Reading a minibinder interface, mutation by mutation

The target is 2-C-methyl-D-erythritol 2,4-cyclodiphosphate synthase from Dechloromonas aromatica, an enzyme of isoprenoid precursor synthesis. Its binding site is mostly a face of β-strands, bordered by loops and short stretches of helix. The binder, 63 residues long, lays two helices across it.

Target sequence: MNFRVGQGYDVHKLVDGRKLILGGVEIPHPTGLLGHSDADALLHAITDALLGAVALGDIGRHFPDTDPRYKGADSRVLLRAAVALLAERGWRPVNVDATLIAQQPKLAPHAVAMVANVAADLGISPDCVNIKGKTNERLGYLGREEAIEAQAVALVERVG

Starting binder: MNKEKLKKEGYKTRSQASRKLNKMEKYHEKYKDDEDELDKEIKKTHDEVDEILMKFNKRSDKL

In silico complex, binder last:
């Protein structure tokens, strides 16, 4: 038993009065994502992919909004905690392929910083982290700028 | 046990899953007038990806 693959998915509403934080990067924007934490949909999808790969469920089972240790926490803390859970069970991340779907703002200017943050939190080379942006072509709730969605697939390997 | 071969199969499985997820963009045009059907197709795709991943993970667990 040497490798596993997991997927993650997350979506958050865009609302007034919240900062927009994606991939650990604060992006200037009139709206931000609604949630208990900083609502970083990209990091949540990656966290879910890692937890799913080792059959540990999802972010909500491990970091519930009723746990005061994680109230208001930035999602990079949650991601690093998930990596620690993988390590306790003898697993480590190998690579991540993620897609961020947001009509606005443009994500390309921030992609290098997002990759750097994710790579650092996973303890892997930036060459092993891919983050793609899509606009959803003005269609649906994503195209109407009502939400931002993220998808991730992660490969992990047994340490050993 | 050929760990390098299994790692390459893991990469291929991850890539297959990513491609299948990325093709969902076509659903937004196809179901642009029916968001309930869009949501059903998205969920169906996630379930199909889970099955692909589960097959690889189960096989890898046995090696």

All structures and outcomes here come from computed predictions of the interface, and no affinity has been measured. Every mutation is in the binder, and each mutant is compared with the running best, initially the starting design.

1. Binder G10, in the first helix, grazes the target's V5 and L155, while K32, in the connecting loop, has no regular partner. Would G10V with K32R be a step backward? Yes, predicted binding worsens sharply, and the mutant cannot be placed reliably on the target. Valine may crowd a spot where glycine fits, but the mutations are not tested separately.

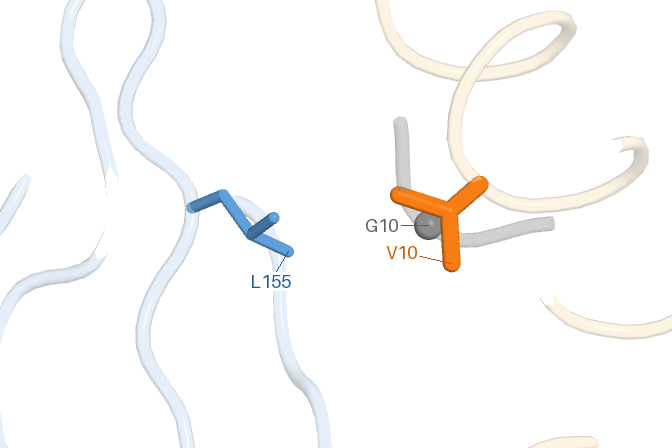
G10V near target L155, with the old side chain gray, the new one orange and target residues blue, as in all the close-ups. Throughout, dashed lines are the polar contacts of just the one model drawn; some don't hold up in repeat predictions, and the text doesn't count them.

2. Binder K3 rests on the target's F3, and N22 hydrogen-bonds to its T99. Is K3Y with N22T an upgrade? No, more of a sidegrade in the prediction. Y3 lies against target M1 and F3 and hydrogen-bonds to E157, while T22 trades the T99 bond for a backbone-mediated one with Q151. Extra contacts do not automatically improve a design.

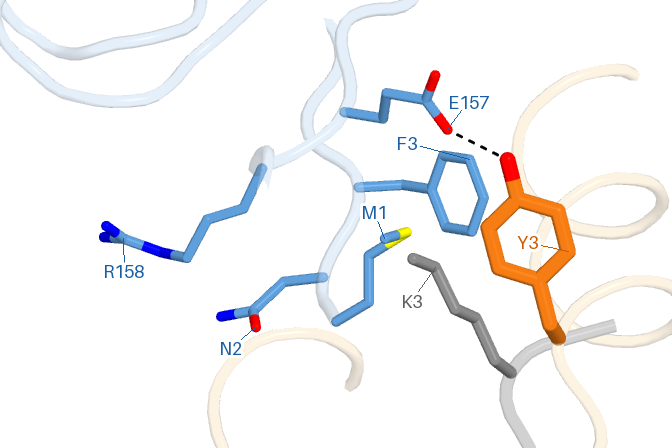
K3Y with target M1, F3 and E157.

3. Binder K3 and K7 lean on the target's F3, Y11 meets its N95, and E35 forms a salt bridge with its R144. What is the verdict on K3S, K7Q, Y11F and E35G: help, hindrance or neither? A hindrance to predicted binding. Q7 keeps its contact, but S3 and F11 only brush the target and G35 loses the bridge. Several small losses may add up.

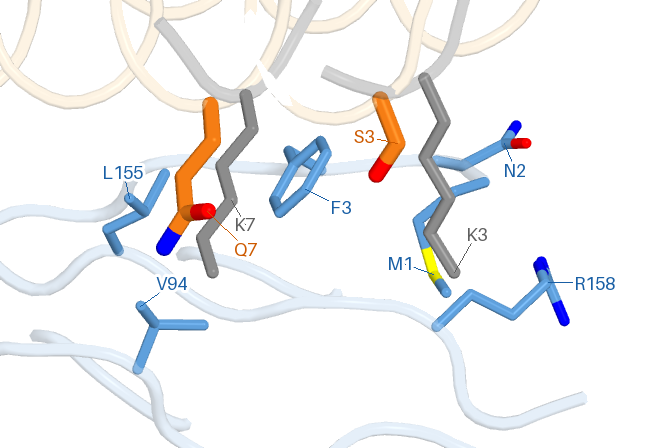
K7Q and K3S around target M1, F3 and L155.

4. Binder N22 hydrogen-bonds to the target's T99, and E25 pairs with its K134. Would N22Q with E25Q set the binder back? No, the model sees a step forward, and this becomes the running best. Q22 rests against target T99, while Q25 meets I101 and hydrogen-bonds to N136 and the backbone of T135. A neutral amide can both donate and accept hydrogen bonds, which may suit this loop better than a carboxylate, though the two mutations share the credit.

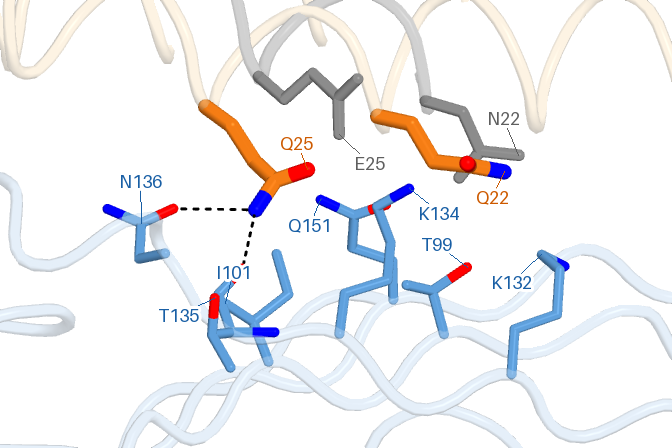
N22Q and E25Q among target T99, I101, K134, T135 and N136.

5. Binder Y11 now makes only glancing contact with the target's N95 and L155. Is Y11L an upgrade? Yes, a predicted upgrade, and it is carried forward. L11 settles against both residues. Branched leucine probably fits beside target L155 better than a flat ring, consistent with the loose contact phenylalanine also makes here.

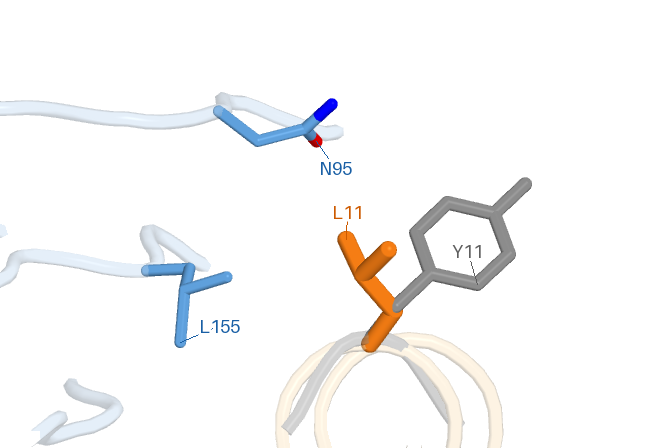
Y11L beside target N95 and L155.

6. Binder M24 lies against the target's Y9. Does M24F help, hinder or do neither? It hinders, by the prediction. F24 still meets Y9, but binder Q25 loses target I101 and binder H28 shifts its contacts. The rigid ring may disturb neighbors that flexible methionine accommodates.

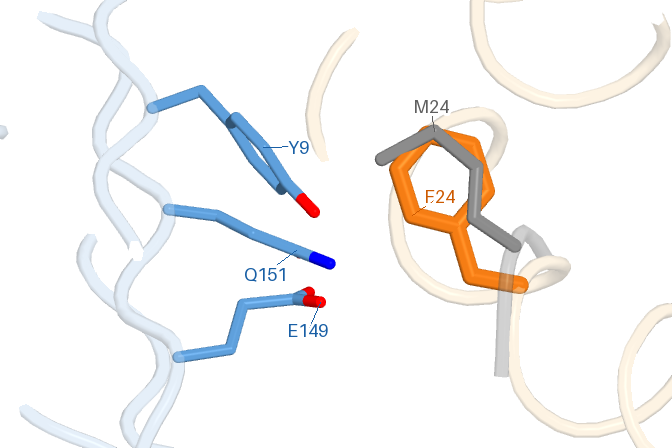
M24F near target Y9, E149 and Q151.

7. Binder E29 touches the target's L139, and K32 has no lasting contact. In the second helix, H46 meets target Y9 and has a backbone-mediated hydrogen bond with Q7, while L53 covers V5, G6 and Q7. Would E29I, K32A, H46L and L53I be a step backward? No, a predicted step forward, and all four join the running best. I29 spreads over target N136, E137 and L139, and A32 also reaches L139, while L46 and I53 keep their predecessors' contacts. Elsewhere, binder H28 gains a hydrogen bond to target E149 and binder L38 meets Y141. Nonpolar cover for L139 is a plausible reason, but no single mutation can claim the gain.

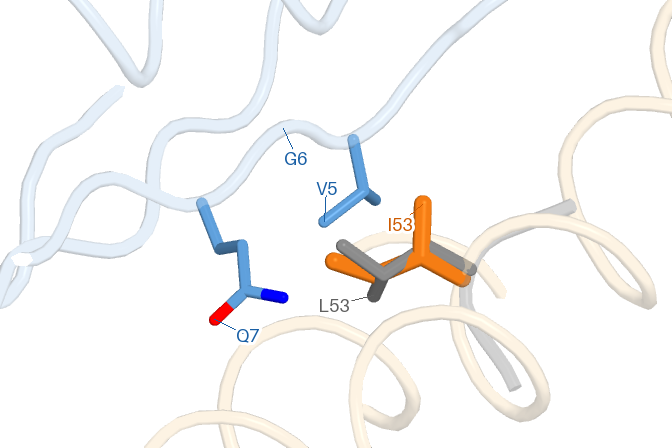
L53I over target V5, G6 and Q7.

8. Binder A17 sits against the target's V153, and I29 against its N136, E137 and L139. Is A17Y with I29V an upgrade? No, a large predicted downgrade. Y17 touches target V5 as well as V153, and V29 loses N136. The contacts hardly explain so big a drop, but tyrosine in an alanine-sized space could strain the helix's fit to the sheet.

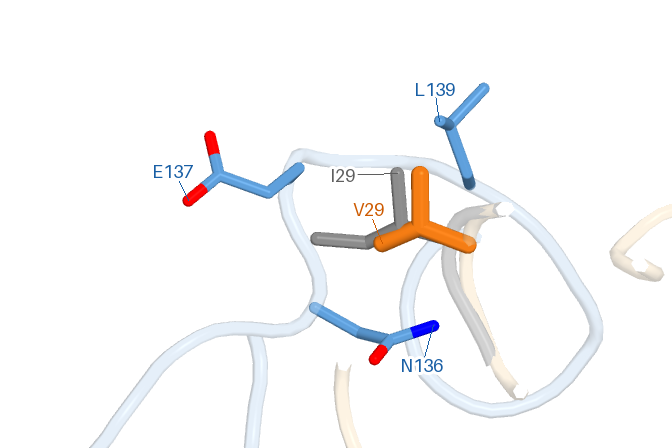
I29V beside target N136, E137 and L139.

9. Binder E35 forms a salt bridge with the target's R144. Is E35V a help, a hindrance or neither? Neither, really, for predicted binding. V35 gives up the bridge and finds no replacement. This peripheral charge pair apparently contributes little, so its loss is an unlikely explanation for mutant 3.

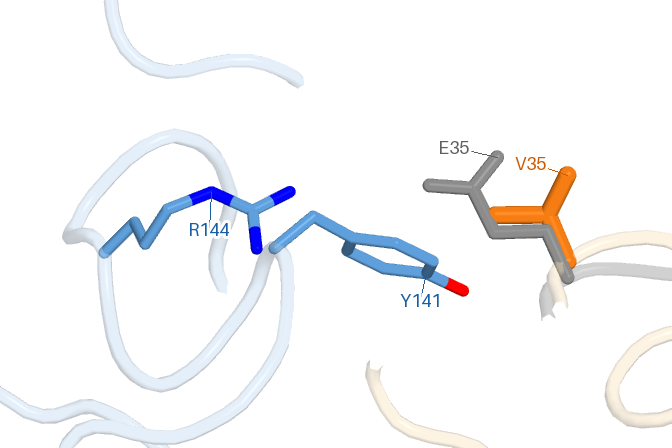
E35V near target Y141 and R144.

10. Binder R14 hydrogen-bonds to the target's N95 and lies against D97 and V153, while I29 covers the target loop from N136 to L139. Would R14Q with I29V be a step backward? No, the prediction is more like standing still. Q14 hydrogen-bonds to target N95 and to backbone at N95 and V153, and V29 retains isoleucine's partners. Position 14 seems not to need a charge, and the tolerance of valine here points to A17Y as the trouble in mutant 8.

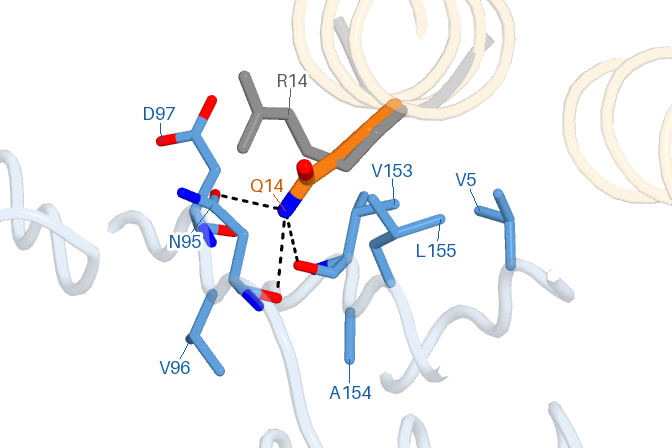
R14Q among target N95, D97 and V153.

11. Binder L46 engages the target's Q7 and Y9, and F56 covers its F3, R4 and V5. Binder N57 and S60 hydrogen-bond to the target backbone at V5 and F3, respectively. Is the set L46V, F56L, N57S and S60P an upgrade? No, a steep downgrade in the model. V46 and S57 scarcely reach the target, L56 and P60 lose touch, and the salt bridge from binder D61 to target R4 disappears. Shorter side chains and a helix-breaking proline probably loosen the second helix together.

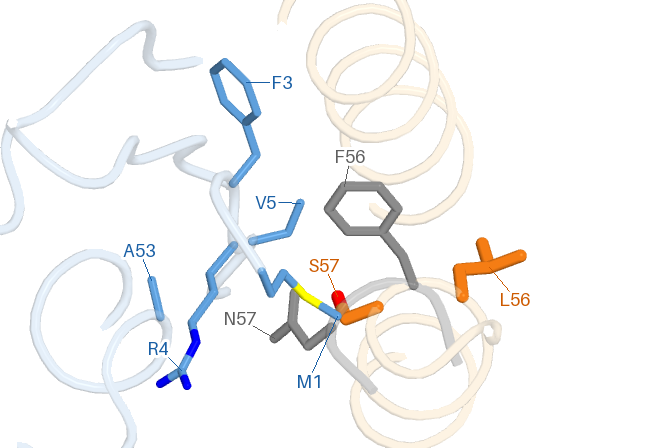
N57S and F56L near target F3, R4 and V5.

12. Binder D50 hydrogen-bonds to the target's Q7, and F56 lies over F3, R4 and V5. How do D50N and F56Q fare: help, hindrance or neither? A predicted hindrance. N50 preserves its bond, while Q56 swaps broad nonpolar contact for a hydrogen bond to the backbone of target F3. Losing the ring is the likelier cost, although the mutations are not separated.

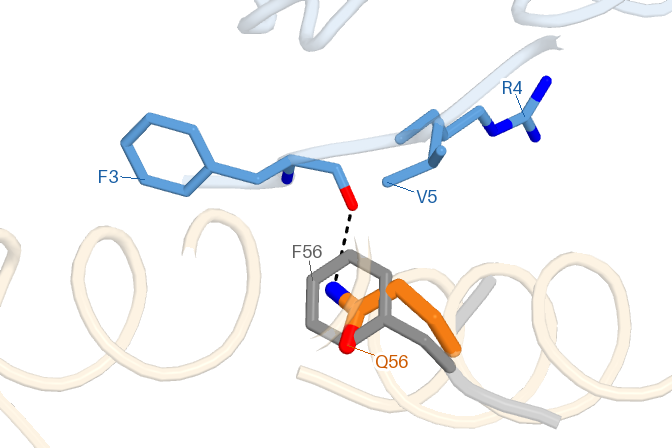
F56Q beside target F3, R4 and V5.

13. Binder R14 contacts the target's N95, D97 and V153, and I53 spans its V5, G6 and Q7. Would R14Y with I53V be a step backward? No, predicted binding stays about level. Y14 lies broadly across the sheet and hydrogen-bonds to the backbone of target V96 and D97, while V53 keeps only V5. A gain may offset a loss, or both positions may simply be tolerant.

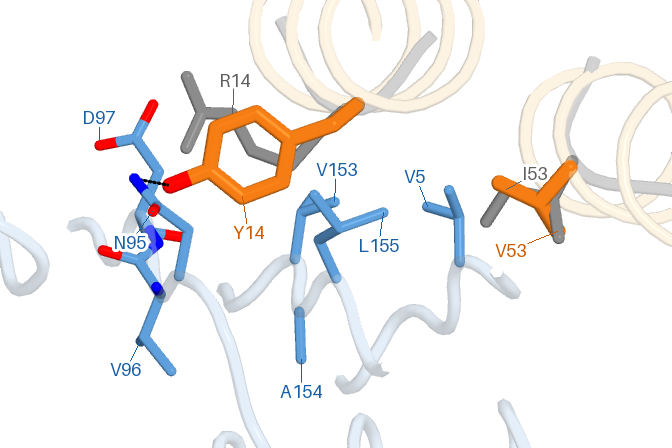
R14Y and I53V with target V5, N95, V96, D97 and V153.

14. Binder L21 rests on the target's Q151, with a backbone-mediated hydrogen bond, and the terminal L63 just skims its N2. Is L21Q with L63K an upgrade? No, a severe predicted downgrade, with no trustworthy arrangement of the complex. L21 is the stronger suspect because it sits within the interface, whereas L63 is at the fringe.

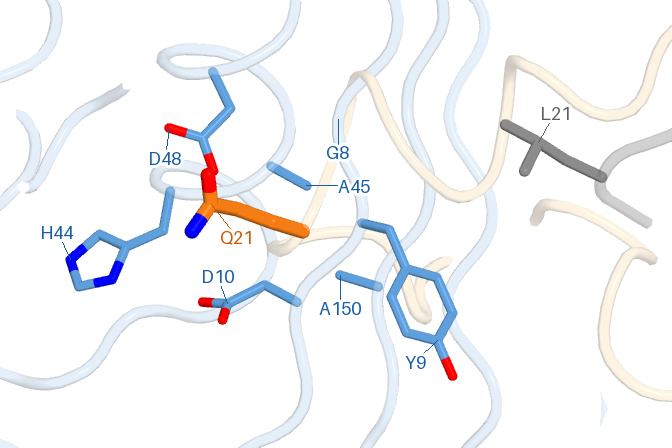
L21Q, with the mutant laid onto the earlier design's pose, near target G8, Y9, D10 and H44.

15. Binder I29 touches the target's N136, E137 and L139. Does I29L help, hinder or do neither? Neither, as modelled. L29 keeps the same partners. Taken with mutant 10, this suggests the loop accepts a medium aliphatic side chain with little regard for its branching.

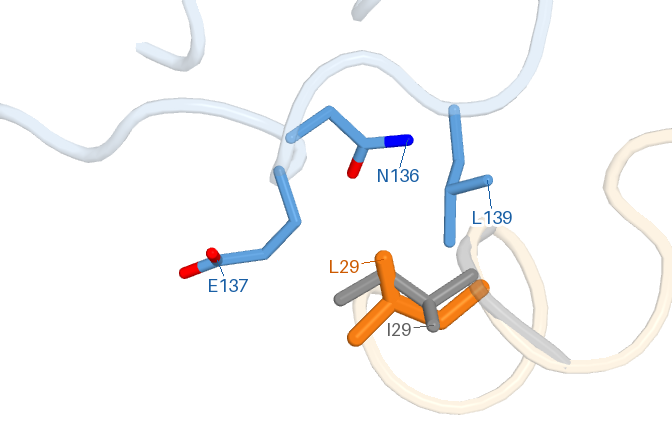
I29L against target N136, E137 and L139.

16. Binder K7 meets the target's F3, I29 its loop around L139, L38 its Y141, and L46 its Q7 and Y9. Would K7F, I29Y, L38M and L46A be a step backward? Yes, predicted binding worsens greatly. F7 adds target V94 and L155, and Y29 and M38 keep their partners, but A46 loses Y9 and hardly reaches Q7. Binder A32 also loses target L139. A gap at 46, echoing mutant 11, or excess bulk at 29 could be responsible.

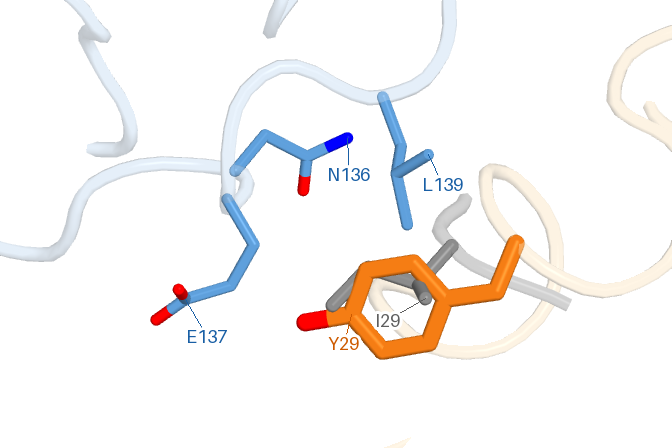
I29Y beside target N136, E137 and L139.

17. Binder Q25 lies against the target's I101 and K134 and hydrogen-bonds to the backbone of T135, while A32 touches L139. Is Q25N with A32D an upgrade? No, a major downgrade in the prediction. Neither new residue holds a contact, and binder I29 loses target N136 and E137. Asparagine may be too short, and aspartate brings a charge near a leucine and the acidic E137. Either could unseat this end of the binder.

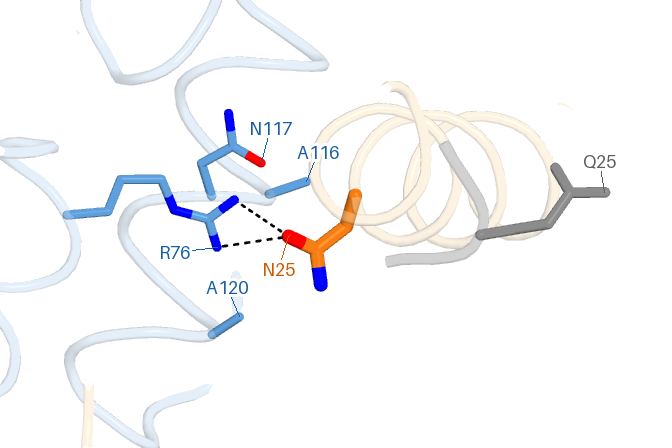
Q25N, with the old binder laid onto the new pose, near target R76, A116, N117 and A120.

18. Binder L6, M24 and V49 rest on the target's F3, Y9 and Q7, respectively, while Q22 hovers near its D97, T99, K132, K134 and Q151. What is the verdict on L6F, Q22E, M24H and V49H? A serious hindrance to predicted binding. E22 forms salt bridges with target K132 and K134 but also approaches the like-charged D97. H24 keeps Y9, while F6 and H49 make only faint contact. Repulsion and ill-fitting rings may outweigh the bridges.

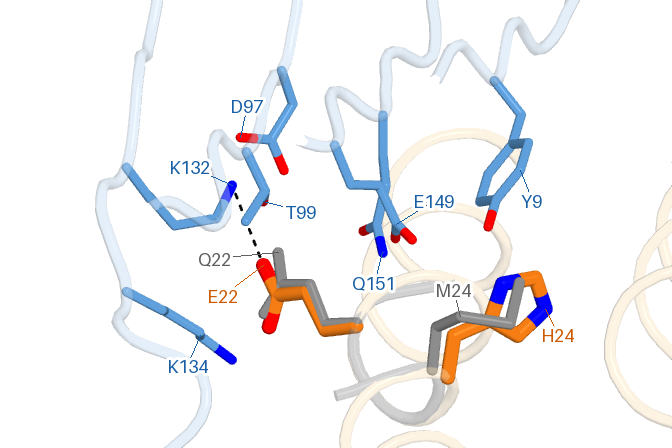
Q22E and M24H with target Y9, D97, K132 and K134.

19. Binder L21 sits against the target's Q151. Would L21Q alone be a step backward? Yes, predicted binding worsens drastically, and again no dependable placement emerges. This mutation is therefore enough to account for mutant 14. Although its partner is polar, leucine probably supplies a nonpolar surface that seats the helix on the sheet or stabilizes the binder's own fold.

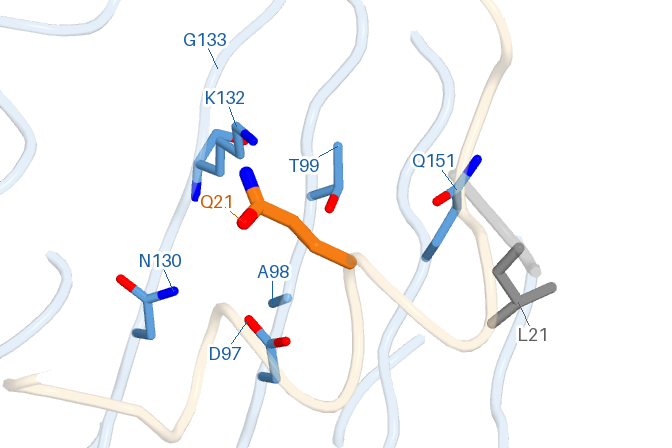
L21Q, with the mutant laid onto the earlier design's pose, near target D97, T99, K132 and Q151.

The overall best is mutant 7, carrying Y11L, N22Q, E25Q, E29I, K32A, H46L and L53I. It is predicted to bind far better than the starting design, with a confidently modelled interface.

Final binder: MNKEKLKKEGLKTRSQASRKLQKMQKYHIKYADDEDELDKEIKKTLDEVDEIIMKFNKRSDKL

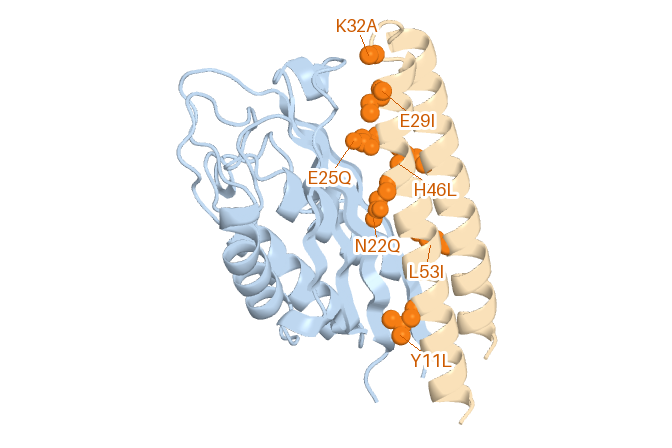
The final complex, with the target pale blue, the binder pale orange and side chains that differ from the start as orange spheres.

The predictions favor a binder that meets this target with well-sized nonpolar side chains and a few placed hydrogen bonds. The clearest evidence, from single mutations, is for leucine at binder position 21 against target Q151, leucine at 11 beside N95 and L155, and methionine over phenylalanine at 24 against Y9.

Combined mutations suggest the rest. The target loop from T135 to L139 appears to suit glutamine at binder 25, a medium aliphatic residue at 29 and alanine at 32. Along the target strand from F3 to Y9, the predictions favor leucine's reach at binder 46, an aliphatic residue at 53, phenylalanine at 56, and backbone hydrogen bonds from N57 and S60. Binder positions 14 and 35 look permissive, and salt bridges alone promise little.

The changes to avoid are glutamine at binder 21 and, less certainly, extra bulk at 10 or 17, acids at 22 or 32, shorter side chains at 25 or 46, and proline in the second helix.